# A minibinder against a DUF177 domain-containing protein

## The starting design

The target is a DUF177 domain-containing protein from Acidobacteriota, and the starting design is a 78-residue minibinder.

Target sequence: MIVDLTQIENEAFFEVSIEPSDVQWDEDDIALIQPLMVQCRIEKADGQVKVEGNIKTILKAHCSRCFEQKDLDTDINFMAIFVNREKFPTDEELELHKEDLDVSLFEGEELNLAEVAREQILISLPTRILCSSDCKGLCGICWTNLNNASCRCHEKEIDLRFAKLKELNERRN

Starting binder sequence: RFRRFEGSKYDIAVRIAEELGDEESQLAVRKLVFRLFQLLRFSKNPDDTAYGALRLSDGRTVEILVYPDGTVEQRIVQ

Here is the predicted structure of the unmutated complex.
């Protein structure tokens, strides 16, 4: 979805559904499986373009602990400030600090809402994606998904360590 | 010394952020990586390297370099 900024005097509102096939989604570990539902306000002020809104979709990703695929209901609020590349002093300095993190660049007189939304989603995702906060993960020995089943690997290891410690304590007493 | 990363900008951002202990720092680092790739994309000089540094709330400094071939170097300074 391409927005022509020359058609915006002060602000404009957009409510669009962007099909996954129209999004250049190039991440292998995360899949876009529903349209991007984007609601935003685009405001031109002080030589900047501010985009503020909401993105709803469903992603498919792998749990970081048990590696099962999970549908992620995604609903994010975002605000991004865009500065035209021609007005940003990038030629003199390719250095960024904390103040620069929320300012993005664009070229020409257009914004691609699909690319804006993709970036905001990827930035907002937690570093570790879990199927639940209580995910038990995989057994490090037999690779059993401990959320669905159990194995003897941890029981045997725990018993041996506990028996050894108990034996040592009895000898000292 | 600097650690070297290759891959997509998201994958690199996640791998660098994983070494930080708090979500605020992780978010800031992910933003920094994304902005550095963008800054380099708009550079007129094909040999430019993009550099960024963040002072975290715990006093550590994360330094990140993005090279024209898309490789990333990172270090954390106490």
């Amino acid at each position: 979805m391409i927005v022509d900024l020359t058609q915006i005097e002060n602000e404009a509102f957009f409510e669009v559904s962007i099909e996954p096939s129209d999004v250049q989604w190039d991440e292998d570990d995360i899949a876009l499986i529903q349209p991007l539902m984007v609601q935003c306000r685009i405001e031109k002020a002080d030589g900047q373009v501010k985009v503020e809104g909401n993105i709803k979709t469903i992603l498919k990703a792998h749990c970081s602990r048990c590696f099962e695929q999970k549908d992620l209901d995604t609903d994010i609020n975002f605000m991004a400030i865009f500065v035209n590349r021609e007005k940003f002093p990038t030629d003199e300095e390719l250095e960024l600090h904390k103040e620069d993190l929320d300012v993005s660049l664009f070229e020409g007189e257009e914004l691609n809402l699909a690319e804006v939304a993709r970036e905001q989603i990827l930035i907002s995702l937690p570093t570790r994606i879990l199927c639940s906060s209580d995910c038990k993960g995989l057994c490090g020995i037999c690779w059993t998904n401990l959320n669905n089943a159990s194995c003897r690997c941890h029981e045997k290891e725990i018993d041996l360590r506990f028996a050894k410690l108990k034996e040592l304590n009895e000898r000292r007493n | 010394r600097f650690r070297r990363f290759e891959g997509s900008k998201y994958d690199i951002a996640v791998r660098i952020a994983e070494e930080l202990g708090d979500e605020e720092s992780q978010l800031a680092v992910r933003k920094l990586v994304f902005r550095l790739f963008q800054l380099l994309r708009f550079s007129k000089n094909p040999d430019d390297t993009a550099y960024g540094a963040l002072r975290l709330s715990d006093g550590r400094t994360v330094e990140i370099l993005v090279y024209p071939d898309g490789t990333v170097e990172q270090r954390i300074v106490q």

All structures here are predicted, and all outcomes are computed from their interfaces rather than measured.

The binder meets the target with two helices and a strand. On helix 1, Y10 rests against target E27, I30, L122 and L125. On helix 2, R30 hydrogen-bonds to the target backbone at I123 and L125, R35 forms a salt bridge with target E119, and F42 lies against target R85, L105, F106 and E107. On strand 2, Y51 and A53 pair backbone to backbone with the target loop carrying L94 and L96.

## F42D and K44A

In the presence of F42D and K44A, predicted binding to the target appears greatly diminished. Binder F42 covers a broad patch at the end of helix 2, and K44, in the following loop, leans on target R85. The variant yields no reliable binding arrangement. Aspartate is plausibly a poor substitute for a ring beside nonpolar L105 and acidic E107 of the target, although the mutations are not tested separately. Neither is kept.

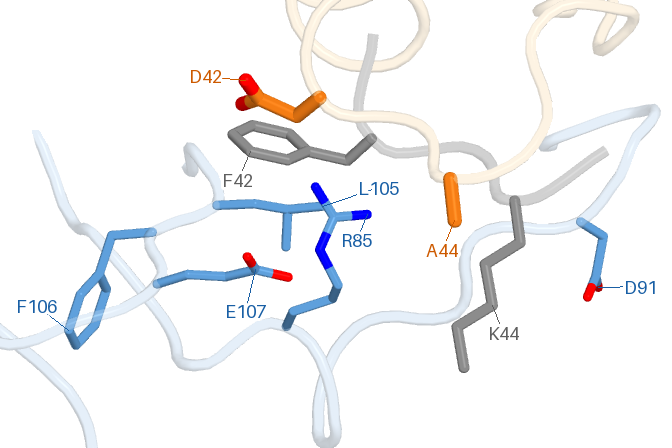
F42D and K44A near target R85, L105, F106 and E107, with old side chains gray, new ones orange and target residues blue. Here and below, any dashes link polar atoms that lie close in one sampled model; the discussion ignores those that don't recur across predictions.

## S8N and L32A

With S8N and L32A, the predicted affinity stays about where it was. Binder loop position 8 loses its hydrogen bond to target E27, and alanine on helix 2 hardly reaches target L96 and L101. Binder R35 gains contact with L96, which may compensate for the smaller side chain. The starting design is retained.

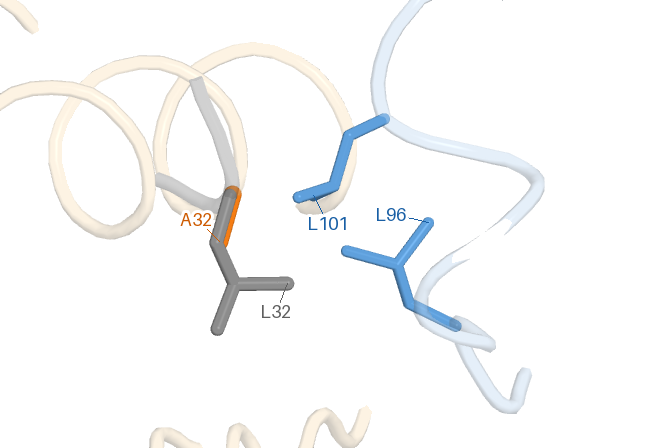
L32A beside target L96 and L101.

## A17P and F42I

The variant with A17P and F42I is predicted to bind far more loosely than the best design so far. Binder A17 only grazes target T127, but proline lacks a backbone NH and could disrupt helix 1. Isoleucine, meanwhile, cannot offer the flat face of F42. Either could be responsible, and no dependable complex emerges to distinguish them. Both are dropped.

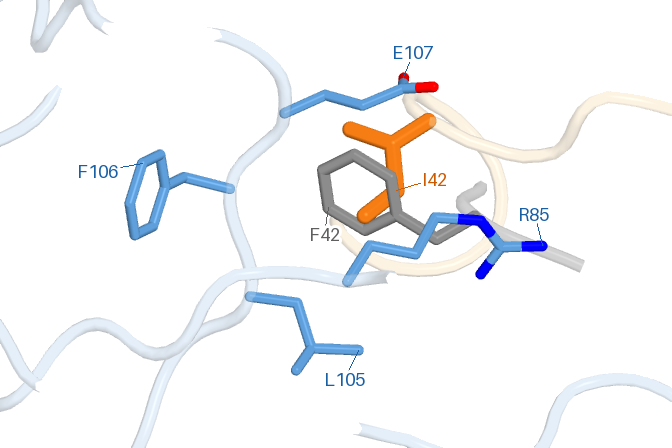
F42I beside target R85, L105, F106 and E107.

## G52F and L54W

With G52F and L54W, the binder's modelled hold on the target loosens. Both enlarge side chains on strand 2: F52 gains fuller contact with target L96, while W54 keeps the leucine's partners, target K98 and L101. However, binder L32 loses its contact with L96, and A53 loses its backbone hydrogen bond there. The added bulk may disturb the seating of this target loop, and the pair is set aside.

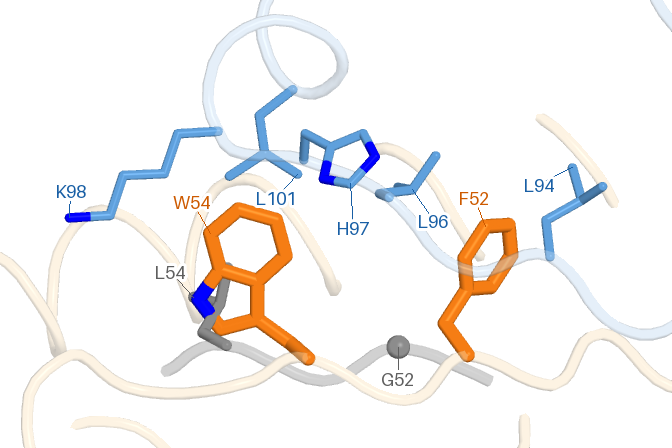
G52F and L54W near target L94, L96, K98 and L101.

## L27F and A53L

Carrying L27F and A53L, the binder is expected to bind much like the best design so far. Phenylalanine on helix 2 makes fuller contact with target I123, without evident benefit. Binder position 53 keeps its hydrogen bond to target L96, which uses only backbone atoms. Neither mutation is adopted.

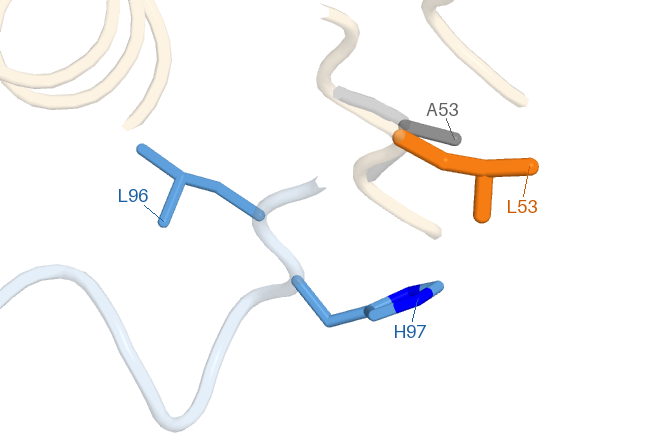
A53L beside target L96 and H97.

## L27I and R35K

In the presence of L27I and R35K, computed binding appears sharply reduced. Binder I27 loses the leucine's marginal contact with target I123. Further along helix 2, K35 gives up arginine's salt bridge to target E119 and hydrogen bond to the L101 backbone, meeting F88, L96 and the V103 backbone instead. Binder Y51 also loses its backbone pairing. Arginine's branched, charged tip may organize this region in a way lysine cannot, though L27I could contribute. Both are discarded.

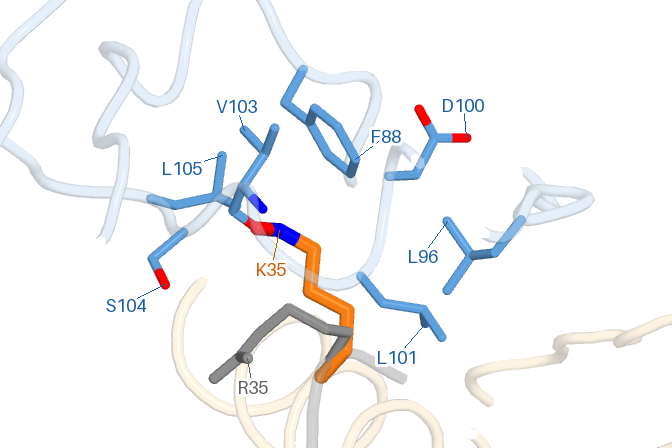
R35K among target F88, L96, L101 and V103.

## K31L and F42Y

With K31L and F42Y, the modelled affinity remains about the same. Binder L31, on helix 2, still meets target I123 but loses contact with L101 and the salt bridge to D102, suggesting that this bridge is dispensable. Y42 preserves both the aromatic ring and its partners. The starting design remains the best so far.

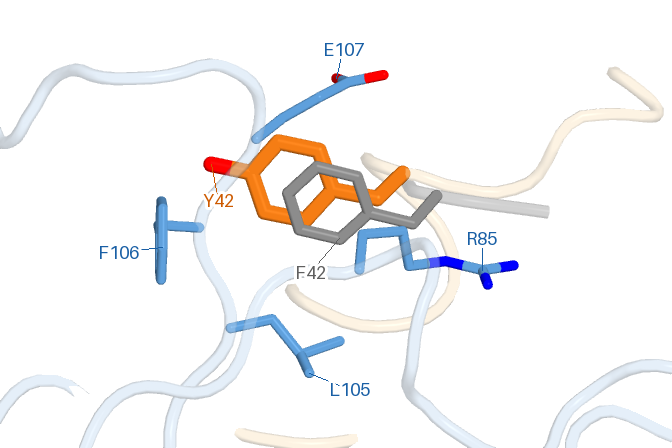
F42Y against target R85, L105, F106 and E107.

## L27Y and R30T

The L27Y and R30T variant is predicted to be a looser binder than the best design so far. Both new side chains touch target I123, but threonine loses arginine's hydrogen bonds to target T127 and the backbone of I123 and L125. It is probably too short to span this stretch, and new contacts from binder Q26 apparently do not make up the difference. The role of Y27 is unresolved, and neither mutation is kept.

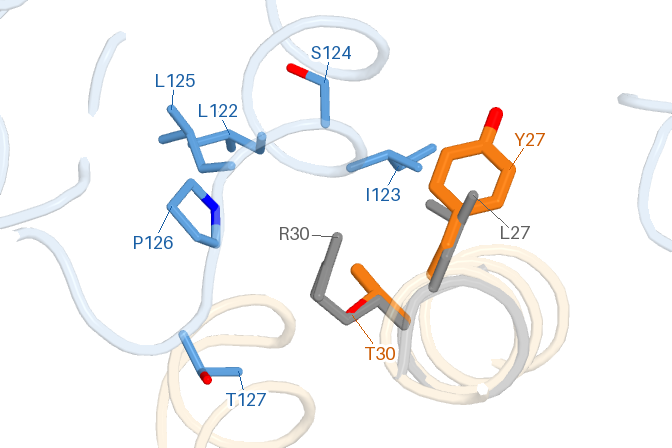
L27Y and R30T along target L122 to T127.

## D11Q and Q38E

With D11Q and Q38E, the predicted hold on the target tightens. On helix 1, binder D11 sits near another negative charge, target D29, and glutamine replaces that likely repulsion with a hydrogen bond. On helix 2, E38 keeps the contacts with target S104 and L105 but brings a like charge near E119. Position 11 therefore seems the likelier source of the gain, though it is not isolated. Both mutations are carried forward.

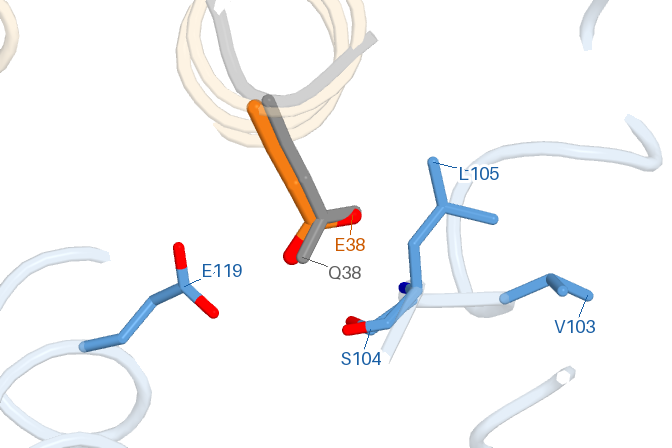
Q38E near target V103, S104, L105 and E119.

## D48V and Y51R

Carrying D48V and Y51R, the binder is predicted to bind about as well as the best design so far. Binder loop position 48 shifts from target L94 to E92. R51 preserves the strand's backbone pairing and adds a salt bridge to target E95, while binder R41 and K44 form bridges to target E115 and E107. These bring no clear gain, perhaps because pairing charges costs them favorable contact with water. The mutations are left behind.

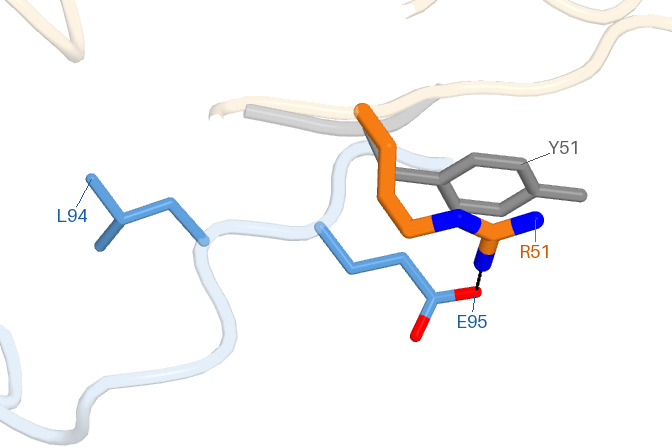
Y51R beside target L94 and E95.

## Y10I and F42Y

In the presence of Y10I and F42Y, modelled binding appears much weaker. On helix 1, isoleucine still touches target E27 and L122 but no longer reaches I30 or L125. Binder Y42 keeps its contacts and is tolerated alongside K31L, so the lost nonpolar coverage at position 10 is the more probable cause. Both are dropped.

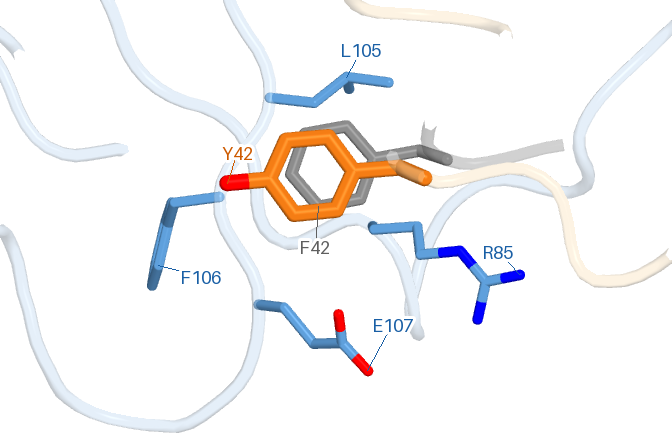
F42Y with target R85, L105, F106 and E107.

## E18Q and R30Y

With E18Q and R30Y, the computed affinity is essentially unchanged. Binder Q18, on helix 1, adds a hydrogen bond to the backbone of target T127. Y30 lies against target I123 and T127 and, unlike threonine, retains the hydrogen bond to the L125 backbone. This suggests that reach and hydrogen bonding matter more than charge at position 30, although Q18 may compensate. Neither is adopted.

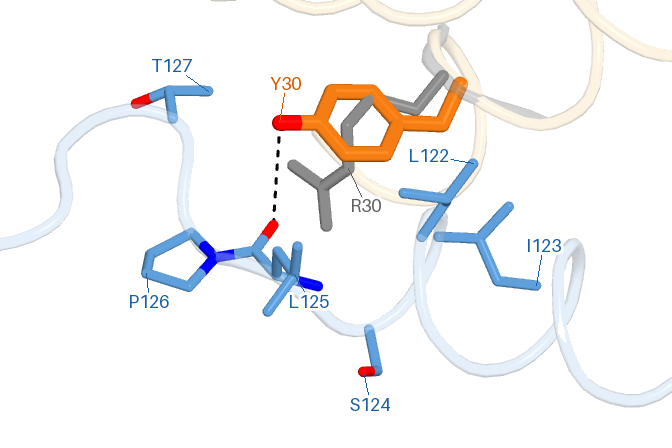
R30Y beside target I123, L125 and T127.

## Q11N and A17T

The variant with Q11N and A17T is expected to bind on a par with the best design so far. On helix 1, the shorter asparagine loses the hydrogen bond to target D29, while T17 gains one to target T127. These changes may cancel, or position 11 may mainly need to avoid a negative charge. Binder Q11 and A17 stay.

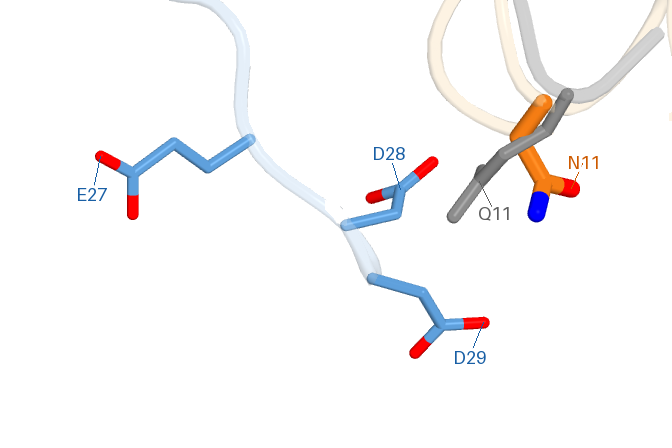
Q11N near target E27, D28 and D29.

## Q26L and L32M

With Q26L and L32M, the predicted hold on the target slackens. On helix 2, leucine cannot make glutamine's hydrogen bond to target T127. M32 keeps contact with target L96 and L101, but binder L54 loses L101. Other variants shed the same hydrogen bond or shorten position 32 without a net penalty, so the contacts give no clear explanation. Both mutations are discarded.

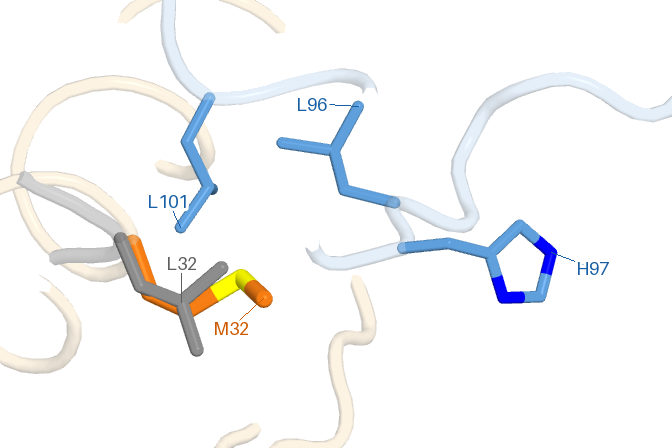
L32M beside target L96, H97 and L101.

## E19Q and K44R

Carrying E19Q and K44R, the binder is predicted to bind better than the best design so far. Position 19 on helix 1 has no consistent target partner before or after. Binder K44 only brushes target R85 and T90, and arginine places a like charge near R85. Binder L39 gains contact with target E93, but the contacts do not readily explain the gain. Removing a negative charge may suit this acidic surface. Both mutations are kept.

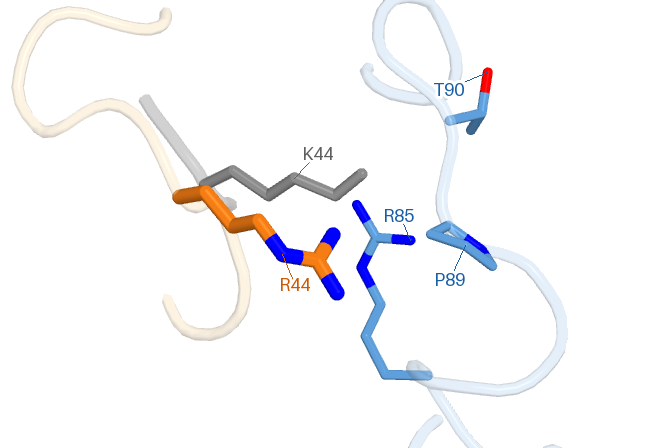
K44R near target R85, P89 and T90.

## The final design

The best design overall carries D11Q, E19Q, Q38E and K44R, and is predicted to bind far better than the starting design.

Final binder sequence: RFRRFEGSKYQIAVRIAEQLGDEESQLAVRKLVFRLFELLRFSRNPDDTAYGALRLSDGRTVEILVYPDGTVEQRIVQ

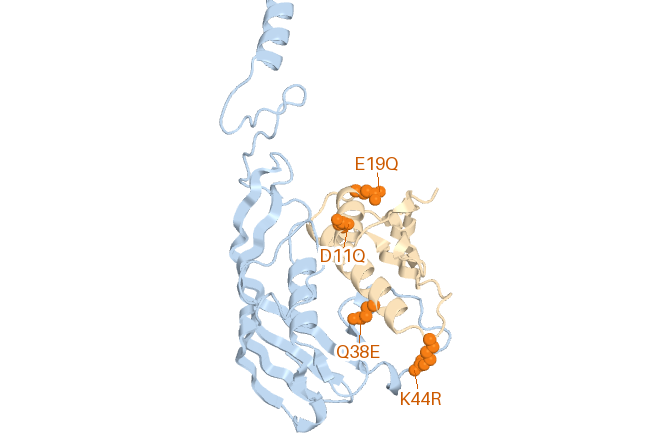
The final complex, with the target pale blue, the binder pale orange and the side chains that differ from the start as orange spheres.

## What this target wants from a binder

The predictions favor aromatic side chains at binder positions 10 and 42: tyrosine reaching target I30 and L125, and phenylalanine, or possibly tyrosine, against target L105 and F106. They favor arginine at 35, and at 30 a long side chain able to hydrogen-bond to the target backbone. Leucines on helix 2 and the backbone of strand 2 hold the target loop around L94 and L96, while the side chains at 51 and 53 appear more permissive.

The favored designs also place a neutral amide at position 11, opposite target D29. Q19, E38 and R44 belong to improved variants too, but because mutations come in pairs, individual roles remain inferences. The predictions argue against losing either aromatic ring, shortening 30 to threonine or 35 to lysine, putting proline in helix 1, or enlarging 52 and 54 together. Extra salt bridges do not necessarily improve predicted binding.